Editing an antibody Fv against a HicB-like antitoxin

The target is a bacterial protein containing a HicB-like antitoxin domain. Its binding site combines a helical face, where alanines and a tryptophan lie among charged residues, with a patch of strands bordered by acidic loops.

Target sequence: MKEYHINIFYSEEDGGYIADIPDLDSCSAFGATPEEALREVERAKAAWIEAAKEAGKPIPPPRYRPVIYQVGR

Starting Fv: VH: EVQLVESGAEVKKPGSSVKVSCKASGGSFVIYTVSWVRQAPGQGLEWMGRIILMLDSTRYAQKFQGRVTITADESTSTAYMELSSLRSEDTAVYYCARNEMPPIAGALAYWGQGTTVTVSS VL: QSALTQPASVSGSLGQSVTISCTGTSSDIGGYDVRSWYQQHPGKAPNLMIYDTTRASGVSNRFSGSKSGNTASLTISGLQAEDEADYYCSSTRYFLYAVFGGGTKLTVL

All structures and outcomes here are computed, and none has been confirmed by experiment. Numbering is sequential along each chain. Binder residues are marked VH or VL, and unmarked residues belong to the target.

At the start, VH covers the helical face from Arg43 to Glu54, while VL meets the strands and the acidic Glu13, Asp14 and Asp25. Each variant is built on and compared with the reference, the best design so far.

1. Is it worth changing VL isoleucine 29 to asparagine and VL arginine 35 to tyrosine? Result: Probably not; binding is predicted to fall. In the reference, these CDR-L1 residues do different jobs: the isoleucine rests against Phe9 and Asp20, and the arginine forms a salt bridge with Asp25. The variant cannot be placed reliably on the target. Losing either the hydrophobic side chain or the charge could be responsible, and neither edit is kept.

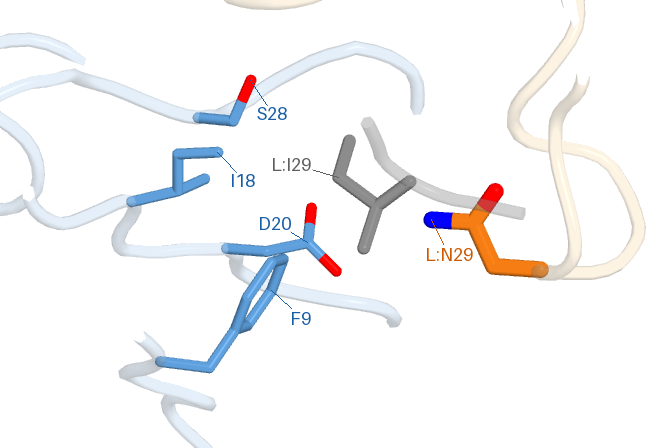
VL isoleucine 29 to asparagine, overlaid on the reference pose near Phe9, Ile18, Asp20 and Ser28, with the old side chain gray, the new one orange and target residues blue. Throughout, dashed lines are the polar contacts of just the one model drawn; the discussion ignores those that don't recur across predictions.

2. Would changing VH leucine 55 to isoleucine let the variant outcompete the reference? Result: Plausibly not; they are predicted to be evenly matched. This CDR-H2 position keeps its backbone hydrogen bond to Arg43 and its packing against Arg43 and Ala47, but leaves Ala44. Elsewhere, VL Tyr51 loses its hydrogen bond to Asp25, while VL Tyr32 reaches Glu13 and VL Tyr94 reaches Phe30, perhaps compensating. Leucine stays.

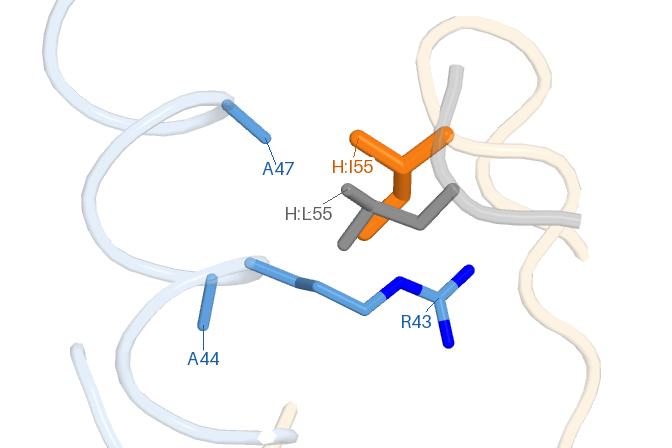
VH leucine 55 to isoleucine, beside Arg43, Ala44 and Ala47.

3. How does changing VL tyrosine 94 to glycine affect the bound state? Result: It is predicted to be destabilised. The CDR-L3 tyrosine hydrogen-bonds to Asp14 and lies against Asp14 and Ile18. With glycine, no dependable pose emerges. Removing the ring probably takes away that support and may loosen the loop, so tyrosine stays.

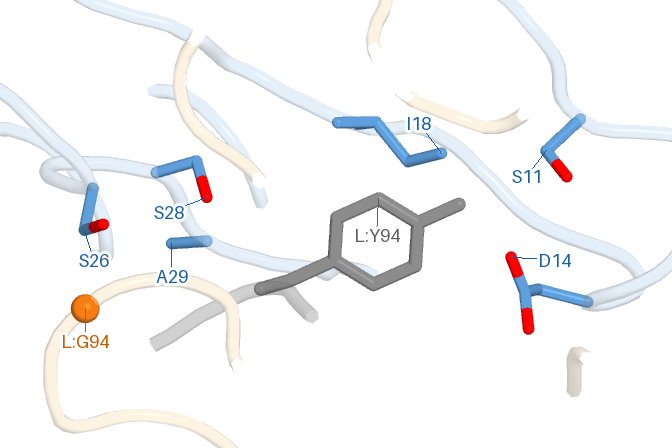
VL tyrosine 94 to glycine, overlaid on the reference pose near Asp14, Ile18 and Ser28.

4. Is binding impaired by changing VH proline 103 to valine? Result: Not at all; predicted binding is enhanced. Proline sits against Trp48, whereas valine has no consistent target contact in this model. However, VH Ile31 gains contact with Ala55, and VH Pro102 with Lys57. Releasing proline's backbone constraint may let CDR-H3 and its neighbours settle better. This variant becomes the reference.

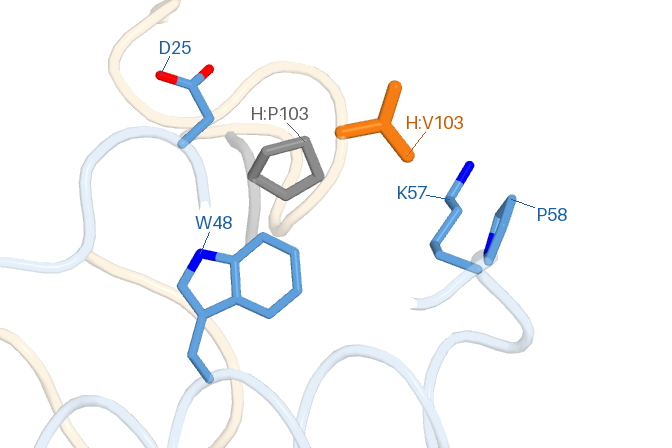
VH proline 103 to valine, with Asp25, Trp48, Lys57 and Pro58.

5. After changing VH isoleucine 31 to tyrosine and VH leucine 55 to glutamine, does the Fv bind more or less avidly? Result: Far less avidly, the prediction suggests. In the reference, the CDR-H1 isoleucine covers Ala51, Glu54 and Ala55, and the leucine covers Arg43, Ala44 and Ala47. The variant's placement is uncertain. This alanine-rich surface may suit aliphatic side chains better than a bulky ring or polar amide, but the edits cannot be judged separately. Both are dropped.

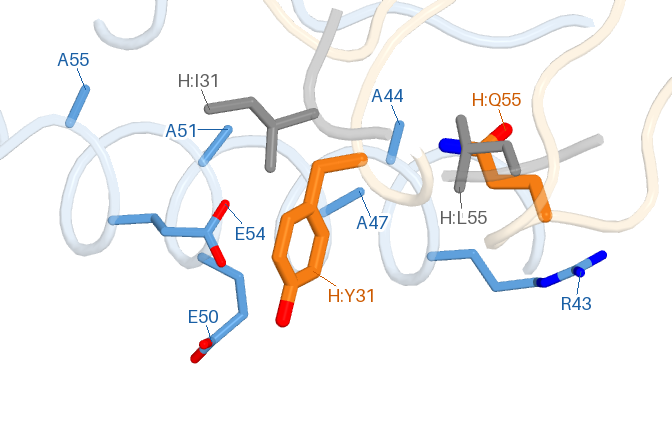
VH isoleucine 31 to tyrosine and VH leucine 55 to glutamine, with Arg43, Ala47, Ala51 and Glu54.

6. VH valine 30 to arginine with VL phenylalanine 95 to alanine: good or bad idea for binding? Result: Good idea; predicted affinity rises. The CDR-H1 valine has no stable partner, but arginine forms salt bridges with Glu50 and Glu54. In CDR-L3, phenylalanine's packing against Ser26 gives way to alanine's light touch on Ser26 and Ser28. VL Ser2 replaces VL Tyr32 in hydrogen-bonding to Glu13, VL Asp28 approaches that same negative charge, and VL Arg35 loses its bridge to Asp25. The new salt bridges plausibly help, although neither edit is tested alone. Both enter the reference.

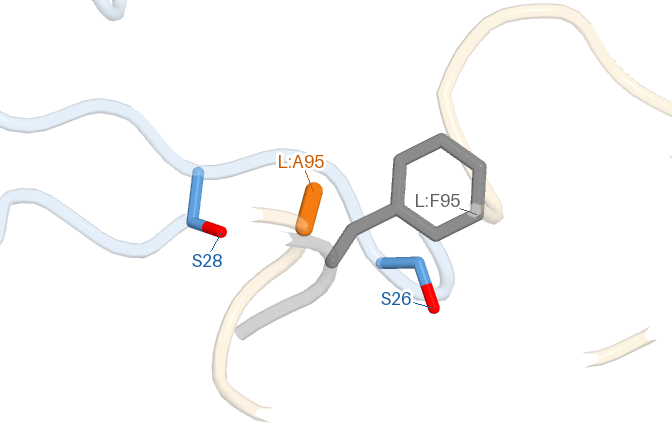
VL phenylalanine 95 to alanine, beside Ser26 and Ser28.

7. Is it worth changing VH leucine 55 to phenylalanine and VH glutamate 100 to arginine? Result: Probably not; binding is predicted to fall sharply. The Fv adopts a different pose. Phenylalanine lies against Trp48, Ala51, Ala52 and Ala55, away from leucine's place by Arg43. The CDR-H3 arginine pairs with Asp14, where glutamate had no lasting contact. These new interactions apparently cannot replace the old arrangement, and neither edit is kept.

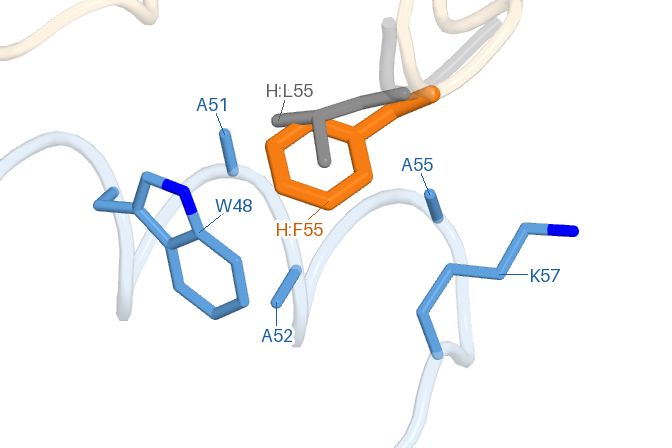
VH leucine 55 to phenylalanine, with the reference overlaid on the new pose near Trp48, Ala51, Ala52 and Ala55.

8. Would changing VL glycine 30 to isoleucine let the variant outcompete the reference? Result: Plausibly not; their predicted binding is about equal. Neither residue engages the target consistently from this CDR-L1 position, so the added hydrophobic surface seems to have nothing to cover. Glycine stays.

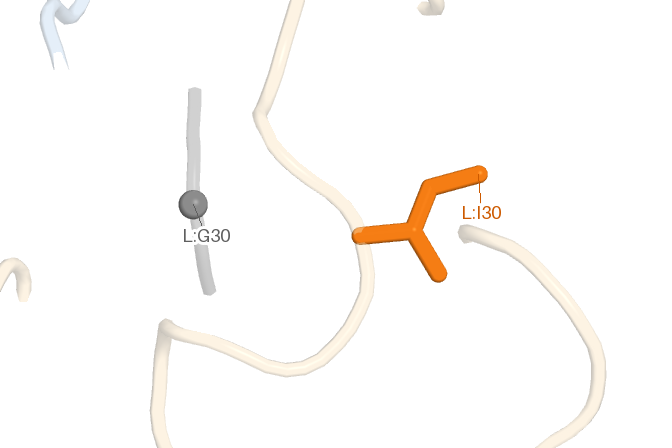
VL glycine 30 to isoleucine, with the reference overlaid on the new pose and no target residue close enough to draw.

9. What does changing VH valine 103 to leucine do to the bound state? Result: The modelled complex is destabilised. In the current reference, valine does rest against Trp48. Leucine keeps that contact and also reaches Ala47 and Ala51, so the contacts alone do not explain the loss. The longer side chain may crowd the helix. Valine stays.

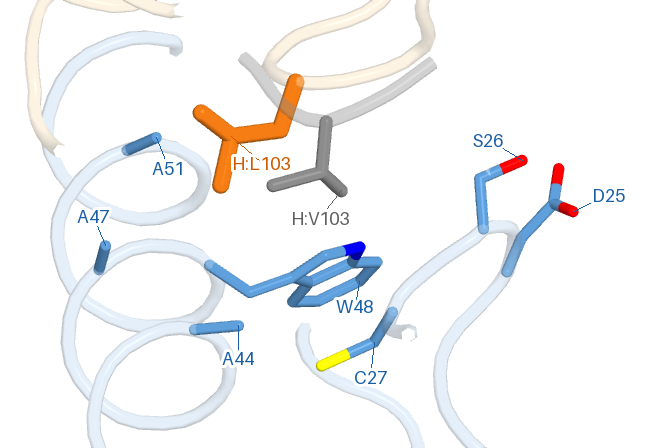
VH valine 103 to leucine, with nearby residues including Ala47, Trp48 and Ala51.

10. Is binding impaired by changing VL arginine 93 to serine? Result: Yes, predicted binding is severely impaired. The CDR-L3 arginine lies along Glu13 and forms salt bridges with Glu13 and Asp14. Serine, short and neutral, holds no target contact. Reach and positive charge both seem valuable opposite this acidic loop, and arginine stays.

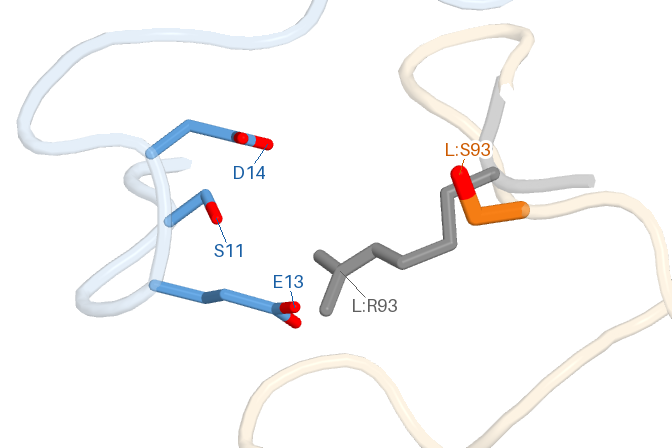
VL arginine 93 to serine, with Ser11, Glu13 and Asp14.

11. After changing VH arginine 30 to tyrosine and VH isoleucine 104 to glycine, does the Fv bind more or less avidly? Result: Less avidly, as modelled. Tyrosine offers no steady replacement for the salt bridges to Glu50 and Glu54. In CDR-H3, glycine only grazes Ser26, where isoleucine pressed against Asp25 and Ser26. VL Tyr32 takes over Glu13 from VL Ser2, and VL Arg35 regains Asp25, but VH Ser28 loses its hydrogen bond to Glu54 and VH Ile31 leaves Ala55. A looser hold on the helix may explain the decline. The reference is unchanged.

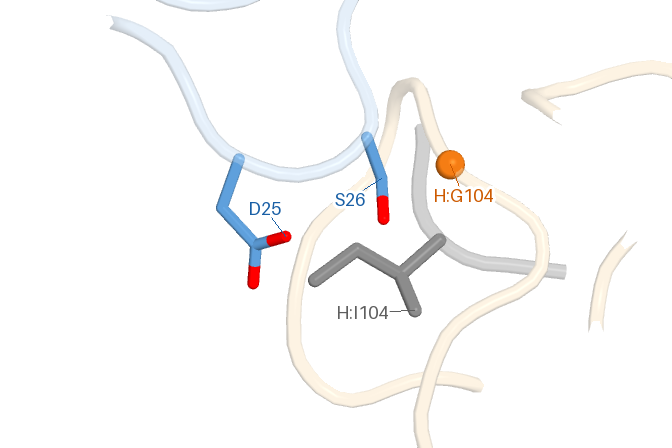
VH isoleucine 104 to glycine in the paired variant, beside Asp25 and Ser26.

12. VH leucine 55 to isoleucine, now on the current reference: good or bad idea? Result: Bad idea; predicted binding drops. Isoleucine retains the backbone hydrogen bond and packing with Arg43, but loses both Ala44 and Ala47. In variant 2 it kept Ala47. Branching closer to the backbone seems to make its fit more dependent on the surrounding design. Leucine stays.

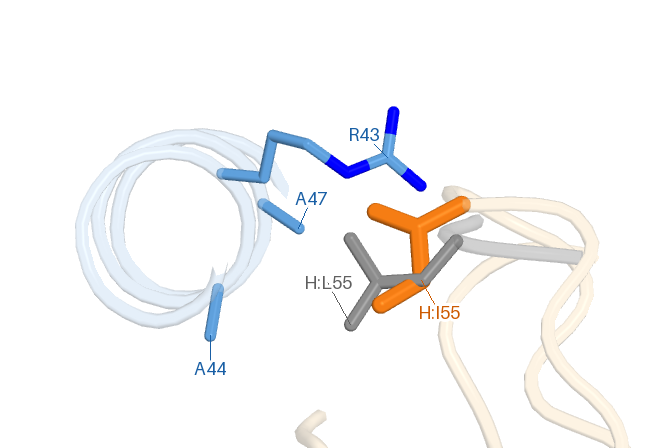
VH leucine 55 to isoleucine, with Arg43, Ala44 and Ala47.

13. Is it worth changing VH isoleucine 104 to glycine on its own? Result: Probably, yes; a gain in binding is predicted. Packing against Asp25 and Ser26 dwindles to a faint contact with Ser26. Meanwhile, VL Arg35 recovers its salt bridge to Asp25, VL Ala95 gains a backbone hydrogen bond to Ser28, and VL Tyr32 replaces VL Ser2 at Glu13. Removing bulk may let these polar partners meet. The comparison also points to the loss of VH Arg30 to tyrosine as the cost in variant 11. Glycine enters the reference.

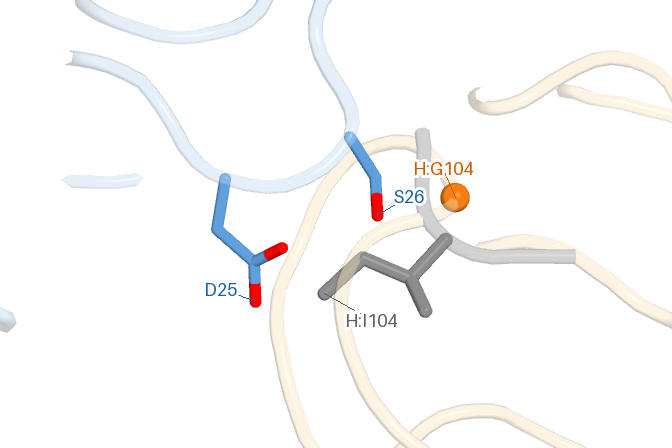
VH isoleucine 104 to glycine alone, beside Asp25 and Ser26.

14. Would changing VL tyrosine 97 to phenylalanine let the variant outcompete the reference? Result: Plausibly not; the prediction puts them level. Either ring merely brushes Asp14 from CDR-L3, suggesting that the hydroxyl contributes little. Tyrosine stays.

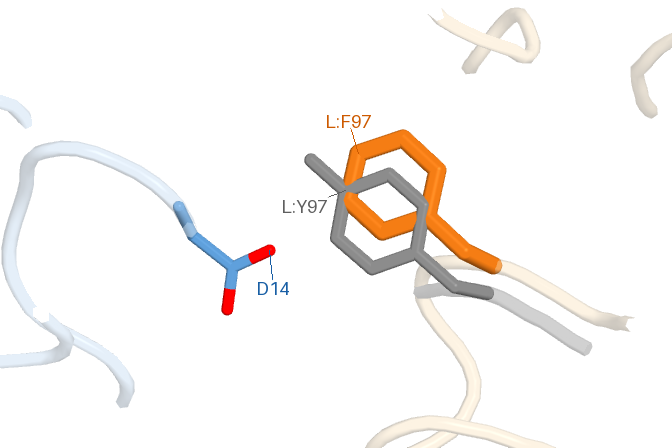
VL tyrosine 97 to phenylalanine, near Asp14.

15. How do VH isoleucine 31 to histidine and VH leucine 55 to phenylalanine together affect the bound state? Result: It is predicted to be strongly destabilised. Histidine stays against Glu54 and hydrogen-bonds to it, but gives up Ala51 and Ala55. Phenylalanine still covers Arg43, Ala44 and Ala47, yet the backbone hydrogen bond to Arg43 disappears. Rings may fit this helix poorly, though either edit could dominate the loss. Neither is kept.

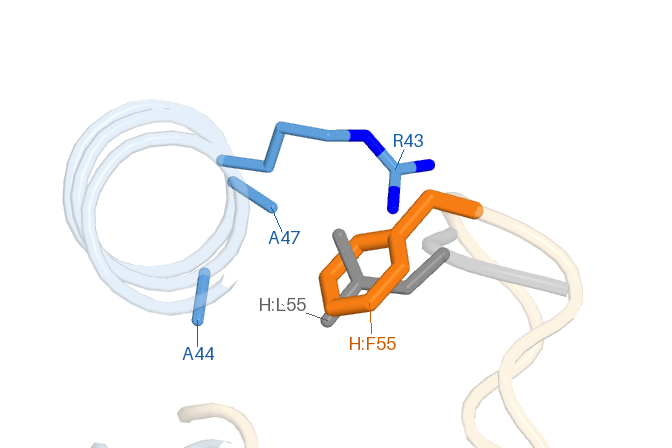
VH leucine 55 to phenylalanine, beside Arg43, Ala44 and Ala47.

16. Is binding impaired by changing VL tyrosine 94 to lysine? Result: Yes, it is predicted to weaken. In this reference, tyrosine spreads across Phe9, Ile18, Asp20 and Ser28. Lysine trades that packing for a salt bridge with Asp20. VL Arg35 also loses Asp25, and the hydrogen bond to Glu13 passes from VL Tyr32 to VL Ser2. Together with variant 3, this suggests that the strands favour a broad ring here. Tyrosine stays.

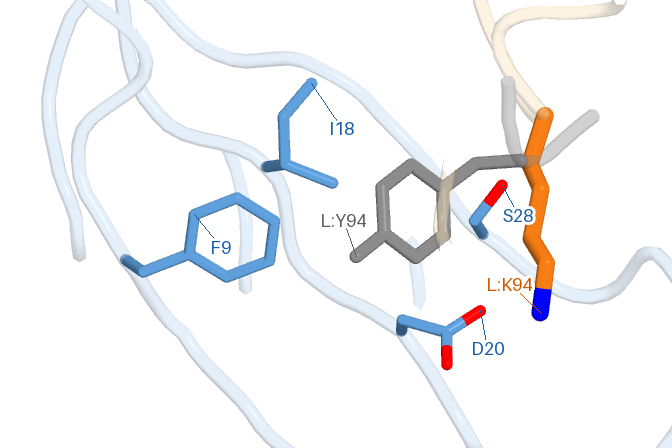
VL tyrosine 94 to lysine, with Phe9, Ile18, Asp20 and Ser28.

The best design overall is variant 13, predicted to bind far better than the start. It carries VH valine 30 to arginine, VH proline 103 to valine, VH isoleucine 104 to glycine and VL phenylalanine 95 to alanine.

Final Fv: VH: EVQLVESGAEVKKPGSSVKVSCKASGGSFRIYTVSWVRQAPGQGLEWMGRIILMLDSTRYAQKFQGRVTITADESTSTAYMELSSLRSEDTAVYYCARNEMPVGAGALAYWGQGTTVTVSS VL: QSALTQPASVSGSLGQSVTISCTGTSSDIGGYDVRSWYQQHPGKAPNLMIYDTTRASGVSNRFSGSKSGNTASLTISGLQAEDEADYYCSSTRYALYAVFGGGTKLTVL

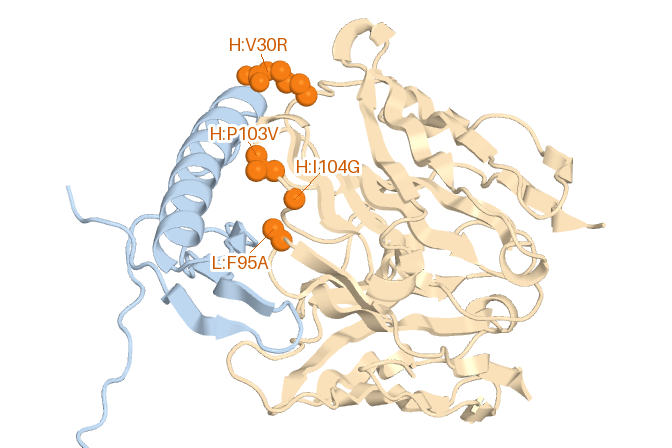
The whole final complex, with the target pale blue, the binder pale orange and side chains that differ from the start as orange spheres.

On this target's helical face, the predictions favour moderately sized hydrophobic side chains: VH Ile31, VH Met54 and VH Leu55 over the alanines, and VH Val103 against Trp48. They also favour preserving the backbone hydrogen bond from VH Leu55 to Arg43. On the strands, they favour an aromatic ring at VL Tyr94, flanked by hydrophobic VL Ile29 and VL Leu96.

Opposite the acidic residues, the favoured design places positive charges: VL Arg93 at Asp14, which has the clearest support, VH Arg30 at Glu50 and VL Arg35 at Asp25. Near Asp25 and Ser26 it leaves room, with VH Gly104 and, less certainly, VL Ala95.

The predictions argue against shortening VL Arg93 to serine, removing the ring of VL Tyr94, enlarging VH Val103 to leucine, or replacing VH Ile31 and VH Leu55 together with aromatic or polar residues. A new contact or salt bridge is not enough to improve predicted binding when it disturbs the surrounding fit.